Editing a nanobody against a Selenomonas Kae1-like protein

The surface this nanobody covers is a patchwork of helices, short strands and loops, with nonpolar side chains lying among charged ones. It belongs to a carbamoyltransferase Kae1-like domain-containing protein from an unclassified Selenomonas, and the sequence used may be just one domain of that protein. Every structure and binding effect described here is a computer prediction, and none is measured.

Target sequence: MADYERLAHFAYIPLPGGDRAAKEPWRLALRVLHTMYGEEIALRAPKFMEEIPAGWQLLVQATAAGVNAPLTSSVGRLFDAAAALLDICRVNVYEGQAAIGLELCARRARRSGVVLPYVLEREHAPLTIDFMPVLAALADGVESLSEEERAARALDFHVTMAAAVAEVLDLLAARTGLRTVALSGGVFQNALLLEEMLARLRDFRVLLPHAAPPNDGGIAYGQAAVALARMGM

Starting nanobody: QVQLVESGGGLVQAGGSLRLSCAASGFTISDHFIAWYRQAPGKEREWVAAIFSRDSFIKYADSVKGRFTISRDNAKNTVYLQMNSLKPEDTAVYYCYVISGRAYWGQGTQVTVSA

Here is the predicted structure of the unmutated complex.
Amino acid sequence: MADYERLAHFAYIPLPGGDRAAKEPWRLALRVLHTMYGEEIALRAPKFMEEIPAGWQLLVQATAAGVNAPLTSSVGRLFDAAAALLDICRVNVYEGQAAIGLELCARRARRSGVVLPYVLEREHAPLTIDFMPVLAALADGVESLSEEERAARALDFHVTMAAAVAEVLDLLAARTGLRTVALSGGVFQNALLLEEMLARLRDFRVLLPHAAPPNDGGIAYGQAAVALARMGM
Amino acid sequence: QVQLVESGGGLVQAGGSLRLSCAASGFTISDHFIAWYRQAPGKEREWVAAIFSRDSFIKYADSVKGRFTISRDNAKNTVYLQMNSLKPEDTAVYYCYVISGRAYWGQGTQVTVSA
């Protein structure tokens, strides 16, 4: 009999404006910058603050009060936030535009990627990956960022995502004895992310996504699932 | 020109302490993300501690949390890593890392922790 258990996920973060945050990646980027800088945000990120819509102060106040800021653990929203922080795409006119731009930007990098700080919370099940420090590292000093460094930070995000997932998979494989991994979700249409994952999962049997689009009922762009499968089924 | 110079490494017995310094020039540390990484023989370089432009936003790798403390002195343009309760597995070359227009690494300082 086959069943499943959710063993790990990314840390939940408030999604300012709810459903609108998927179309407007600048909203989550604003949350990150405000978490980092507080009242210094206009001093630290003046170009970003000039380029976002007026009335952002109300959004910050509403999010702090928990108004229309449902929690998300979606990987796609993390890609959206990274793209907005790096000034690649702050409004999606189609689903996935920000994430696609981030991949294209990352491919221009002229150095190897660096694994940025992420935190793995291990004290309870499910395991939780906190990517807020990663997003903060992408945003720090962003107003003085060269195009070369923008591309390198975009690459760092992809490398870091692959490293974080691989660490979780190693921990879960040690706990379960399972070393077959299925990658699922629209985020794995990102060839750069897939390449970084495969390089780190050489000790696993990896079942790849289909070349065709994800099924109709299961997976939206920006969601990802990693499953450990029992051997012999 | 950006330079990062690490110092303070050495040989220490398990349970001991060391304080590493990363002296920066060519940029202002208060405006940038700065991290300590380490690389043990035969292993990939891994992050250890990070301090962001906002002092209250500090992160540690699980393996060092509660034992290591990152701090900075803006007047000296220097970042510190206080390493307490050192273990043999902390043996590595420790590097200071910053992004300031591009990625910069120091040359590293060796830390060796004997049993």

Residues are numbered sequentially along each chain, with no antibody numbering scheme. Edits always refer to the binder, usually to its three binding loops, CDR1 to CDR3. The starting design is the first running best, and it cannot be placed on the target with confidence.

Round 1. The edits p.Ser53Leu, p.Arg54Tyr and p.Phe57Ile all fall in CDR2, where the original residues have no dependable target partners. Benchmarked against the running best, the variant ranks lower for predicted binding. Its placement is also uncertain. Removing a charge and adding nonpolar bulk is not enough here, and the edits are dropped.

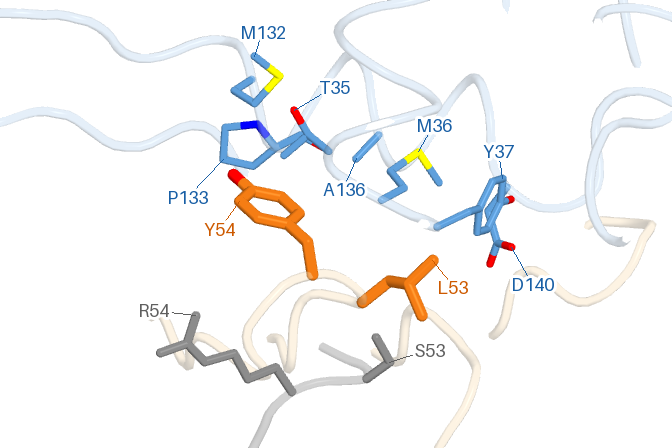
Edits p.Arg54Tyr and p.Ser53Leu are shown with target Met36, Tyr37, Pro133 and Asp140, the old binder laid onto the new pose, with old side chains gray, new ones orange and target residues blue. Each close-up shows one of several predicted models, with close polar atoms joined by dashes; only those that persist from model to model count as bonds in the text.

Round 2. Here p.Phe33Gln in CDR1, p.Phe52Ile in CDR2 and p.Tyr97Phe in CDR3 replace aromatic residues whose contacts are unknown. The variant is predicted to leave the binder less able to bind the target. No reliable pose emerges. Losing two phenylalanine rings may cost useful packing surface, but the three edits cannot be judged separately.

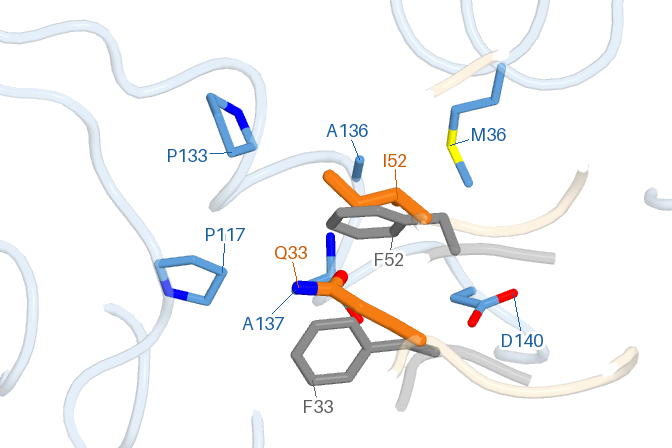
Edits p.Phe33Gln and p.Phe52Ile are shown with target Pro117, Pro133, Ala136 and Ala137.

Round 3. Consider p.Phe57Val alone, at a CDR2 position with no established contact, which tends to worsen modelled binding. The variant has no trustworthy pose either. Valine is still hydrophobic, so the loss may reflect its shorter reach or the missing flat ring. Phe57 stays.

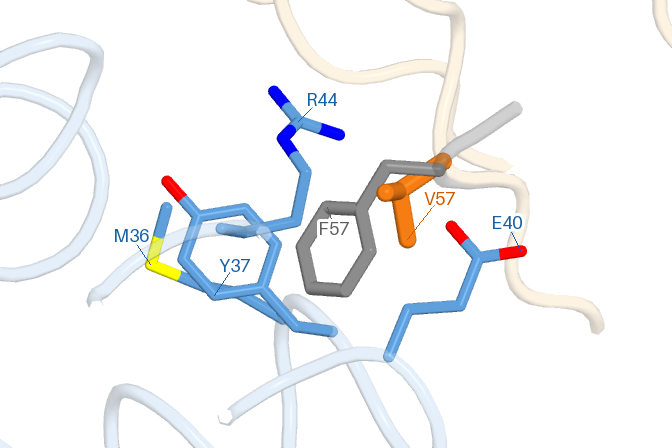
Edit p.Phe57Val is shown with target Met36, Tyr37, Glu40 and Arg44, the old binder laid onto the new pose.

Round 4. The edit p.Tyr97Glu swaps an aromatic residue at the base of CDR3, its partners undefined, for an acid. Taken alone, the variant is predicted to bind less tightly than the running best. Its position on the target remains unresolved. A carboxylate is costly to shield from water, which could matter if this site needs to pack.

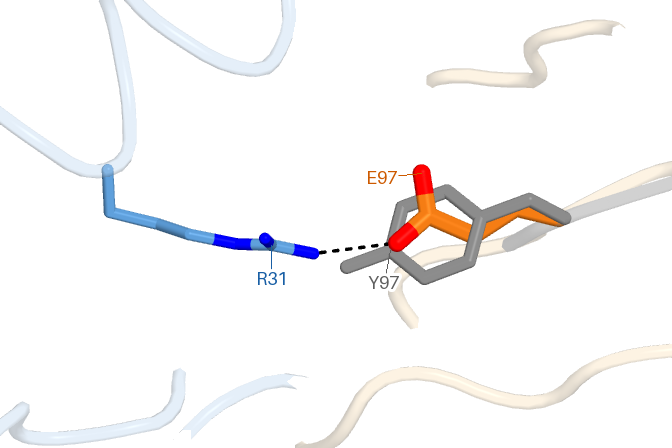
Edit p.Tyr97Glu is shown with target Arg31, the old binder laid onto the new pose.

Round 5. The edits p.Phe33Tyr, p.Phe52Trp and p.Ser53Thr each slightly enlarge a CDR1 or CDR2 residue that has no assigned contacts. The variant is set against the running best, and its computed binding is inferior. Every residue keeps its general chemical class, so crowding is a possible cause, though no pose is firm enough to show it.

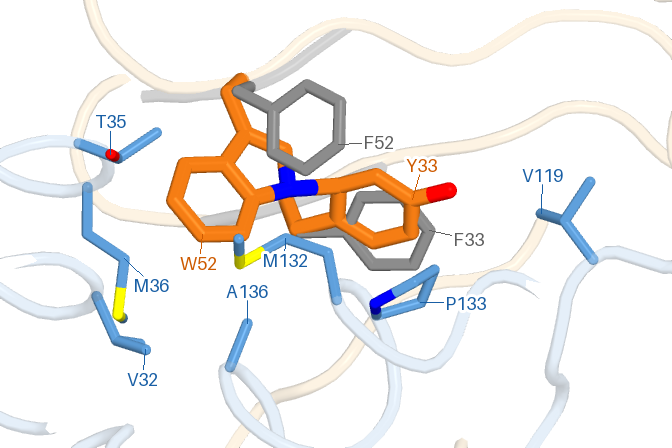
Edits p.Phe52Trp and p.Phe33Tyr are shown with target Met36, Val119, Pro133 and Ala136, the old binder laid onto the new pose.

Round 6. This round combines p.Lys59Leu in CDR2 with p.Tyr97Met and p.Ile99Trp in CDR3, again without known partners for the old residues. Benchmarked against the running best, the variant ranks lower for predicted binding. It trades a positive charge and a hydroxyl for more hydrophobic groups and still finds no clear placement. No contacts are available to explain the loss.

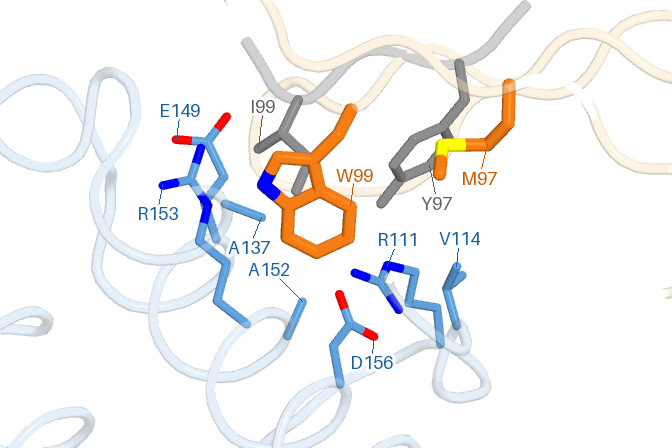
Edits p.Ile99Trp and p.Tyr97Met are shown with target Val114, Ala137, Glu149 and Arg153.

Round 7. The edits p.Phe33Tyr, p.Phe52Leu and p.Gly101Glu alter one residue in each CDR, none with a reliable contact. The variant is expected to leave the binder less able to bind. Its docking is uncertain too. Replacing glycine restricts the backbone and here adds a charge, but either phenylalanine edit could equally be responsible.

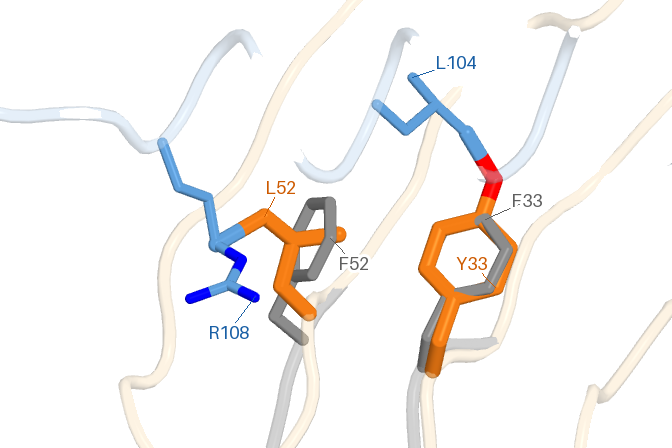
Edits p.Phe33Tyr and p.Phe52Leu are shown with target Leu104 and Arg108, the old binder laid onto the new pose.

Round 8. Consider p.His32Tyr, p.Phe52Val and p.Ile99Gln, spread over the three CDRs at sites with undetermined partners. Together they tend to leave modelled binding about where it is. Neither design has a dependable pose, so the tie is weak evidence that these positions tolerate change. The starting design remains the running best.

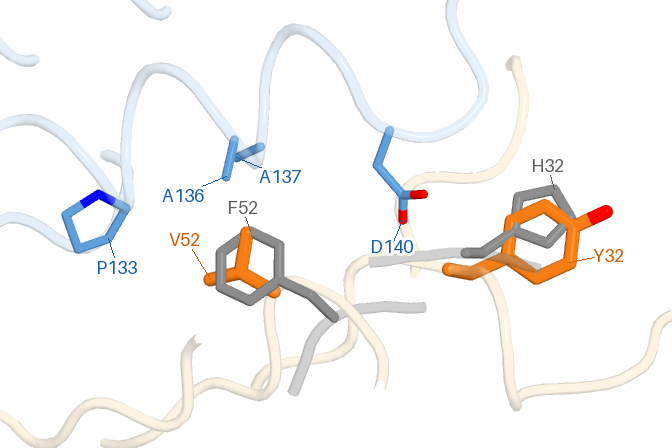
Edits p.Phe52Val and p.His32Tyr are shown with target Pro133, Ala136, Ala137 and Asp140.

Round 9. The edits p.Asp31Thr in CDR1, p.Ser53Lys in CDR2 and p.Ala103Val in CDR3 replace small residues whose contacts cannot be read. The variant may well bind less tightly than the running best, according to the prediction. It becomes more positive and bulkier, but with its placement unsettled, charge and size cannot be told apart as causes.

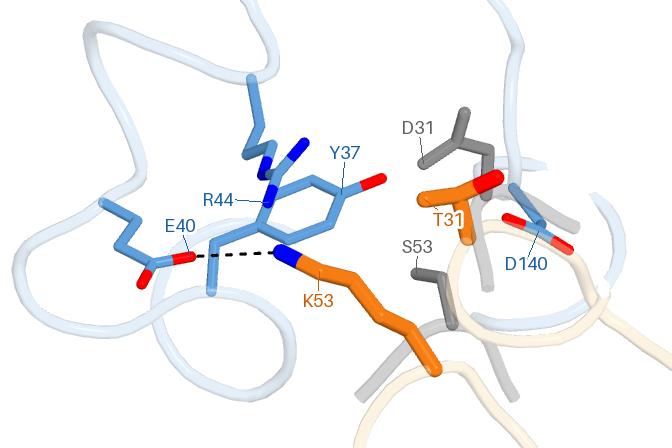
Edits p.Ser53Lys and p.Asp31Thr are shown with target Tyr37, Glu40, Arg44 and Asp140.

Round 10. Now p.Phe33Tyr is made by itself, on a CDR1 ring with no confirmed partner. Set against the running best, the variant has inferior computed binding. The pose is again unreliable. The only difference is a hydroxyl, which suggests that the site lacks room or a polar partner for it. This edit may also contribute to the losses in rounds 5 and 7.

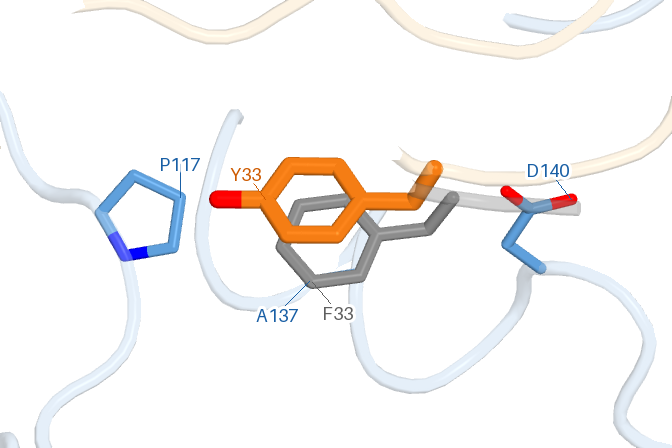
Edit p.Phe33Tyr is shown with target Pro117, Ala137 and Asp140.

Round 11. The edits p.Phe52Trp, p.Arg54Leu and p.Phe57Ile rework CDR2 residues that have no defined contacts. Benchmarked against the running best, the variant ranks lower for predicted binding and gains no credible pose. The loss of the Phe57 ring recalls rounds 1 and 3, although this combination cannot assign the blame.

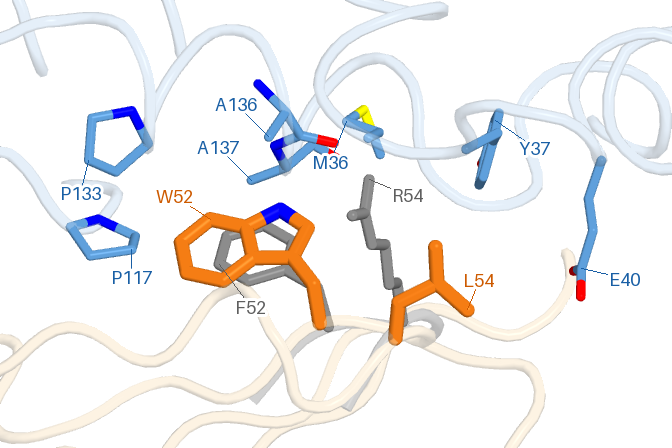
Edits p.Phe52Trp and p.Arg54Leu are shown with target Met36, Tyr37, Pro133 and Ala136.

Round 12. The edits p.Asp31Val, p.Arg54Leu and p.Ala103Ser change one residue in each CDR, none with an established partner. The variant is predicted to leave the binder far better able to bind, and it becomes the running best with all three edits. Its contacts can now be read. Binder Val31 grazes target Arg44 and Asp140, Leu54 lightly touches target Met36 and Tyr37, and Ser103 hydrogen-bonds to target Arg111 and Glu149. Replacing two charged side chains with nonpolar ones may make the loops easier to bury, while the serine adds a hydroxyl among charged partners. No single edit can take the credit, and p.Arg54Leu is also part of the losing set in round 11.

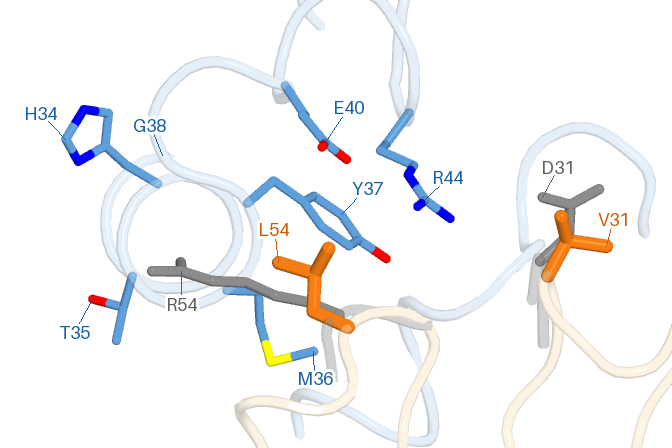
Edits p.Arg54Leu and p.Asp31Val are shown with target Met36, Tyr37, Glu40 and Arg44.

Round 13. Consider p.His32Arg in CDR1 with p.Phe52Trp and p.Ile58Thr in CDR2. In the running best, His32 brushes target Asp140, Phe52 rests against target Pro133, Ala136 and Ala137, and Ile58 has no consistent target contact. The combination tends to worsen modelled binding greatly, and the well-defined pose is lost. Proline and alanines offer a compact nonpolar surface that plausibly suits phenylalanine better than the larger tryptophan. Every variant carrying Trp52 loses, but always alongside other edits. The long arginine or a disturbed CDR2 could also be at fault, and all three edits are dropped.

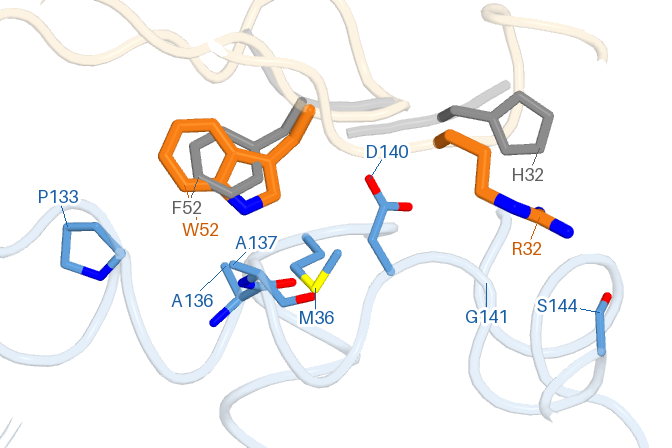
Edits p.Phe52Trp and p.His32Arg are shown with target Pro133, Ala136, Ala137 and Asp140.

Round 14. The edit p.Ser53Gly removes a CDR2 side chain from a residue that hydrogen-bonds to target Asp140. Taken alone, the variant is predicted to bind far more tightly than the running best, and replaces it. Gly53 only skims target Met36, but its neighbours shift. Binder His32 now packs against target Asp140 and hydrogen-bonds to it, and Val31 settles against target Tyr37. Meanwhile binder Phe52 loses its packing with target Ala137, and Phe57 with target Pro133. Glycine's small size and flexibility probably let the loops reseat, with histidine taking over as the partner of Asp140. That reading fits the losing sets with Leu, Thr or Lys here, though none isolates the position. A hydrogen bond can be worth giving up when the surrounding fit improves.

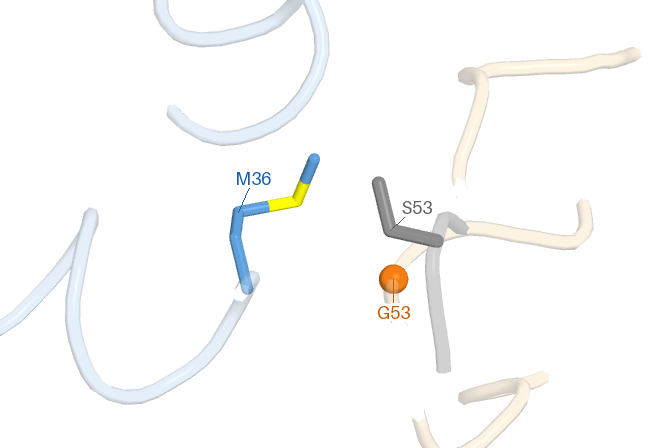
Edit p.Ser53Gly is shown with target Met36, the old binder laid onto the new pose.

Round 15. The edit p.Leu54Val shortens a CDR2 residue that packs against target Tyr37 and Glu40 and shares a backbone-to-backbone hydrogen bond with target Met36. Set against the running best, the variant is about the same in computed binding. Valine keeps the backbone bond and the Tyr37 packing but no longer packs against Glu40, which suggests that this last contact adds little. Leu54 is retained.

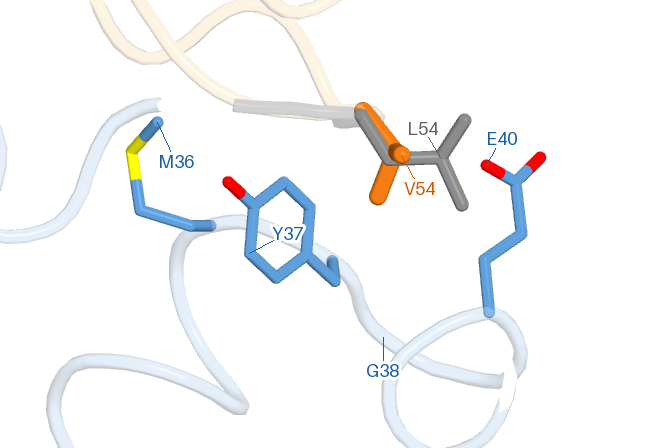
Edit p.Leu54Val is shown with target Met36, Tyr37 and Glu40.

The overall best is the round 14 design, which carries p.Asp31Val, p.Ser53Gly, p.Arg54Leu and p.Ala103Ser. Its predicted binding is far better than that of the start, and its interface is modelled with confidence.

Final nanobody: QVQLVESGGGLVQAGGSLRLSCAASGFTISVHFIAWYRQAPGKEREWVAAIFGLDSFIKYADSVKGRFTISRDNAKNTVYLQMNSLKPEDTAVYYCYVISGRSYWGQGTQVTVSA

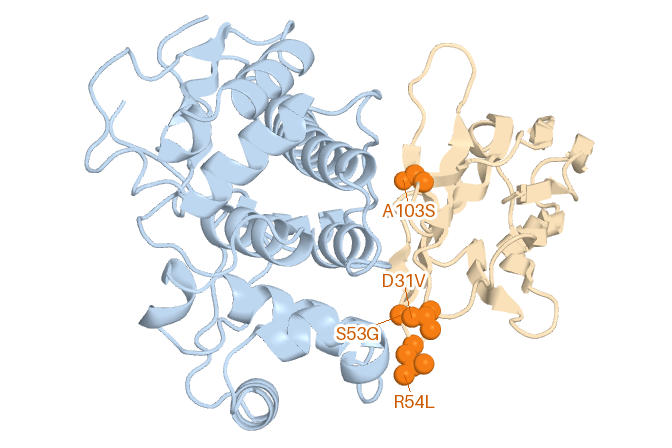
The whole final complex is shown with the target pale blue, the binder pale orange and the side chains that differ from the start as orange spheres.

The predictions favor a binder that lays aromatic rings over the target's proline and alanine patch. Binder Phe33 covers target Pro117, Pro133, Ala136, Ala137 and Asp140, while Phe52 covers target Met36, Pro133 and Ala136. Beside them, target Asp140 takes hydrogen bonds from binder His32 and the Phe33 backbone, and binder Ile99 packs against it and Ala137.

Around target Tyr37, the favored side chains are modest and nonpolar: valine at binder position 31 and leucine or valine at 54, whose backbone pairs with target Met36. Glycine is preferred at binder position 53, and binder Phe57 lies against target Thr35.

The target stretch from Val114 to Val119 is met mostly by aromatic residues. Binder Tyr97 packs against Leu116, framework Trp105 against Val114, and framework Trp47 against Pro117 to Val119, while the binder's own Tyr37 hydrogen-bonds to the Val115 backbone. Opposite charges pair up elsewhere: binder Lys59 with target Asp130, binder Asp62 with target Arg122 (despite the like charge of target Glu123 nearby), and binder Arg102 with target Glu148. The binder's Gly101 backbone bonds to target Arg153. These framework and charged contacts are not tested singly, and the Ser103 hydrogen bonds of round 12 are not among the final contacts.

The predictions argue against a hydroxyl on the ring at binder position 33, valine at 57 and an acid at 97, although those single edits are judged without a reliable pose. Tryptophan at 52 and larger side chains at 53 also look unfavorable, on the evidence of combined edits only. The favored design keeps its aromatic rings and leaves room at position 53 for CDR1 and CDR2 to settle around target Tyr37 and Asp140.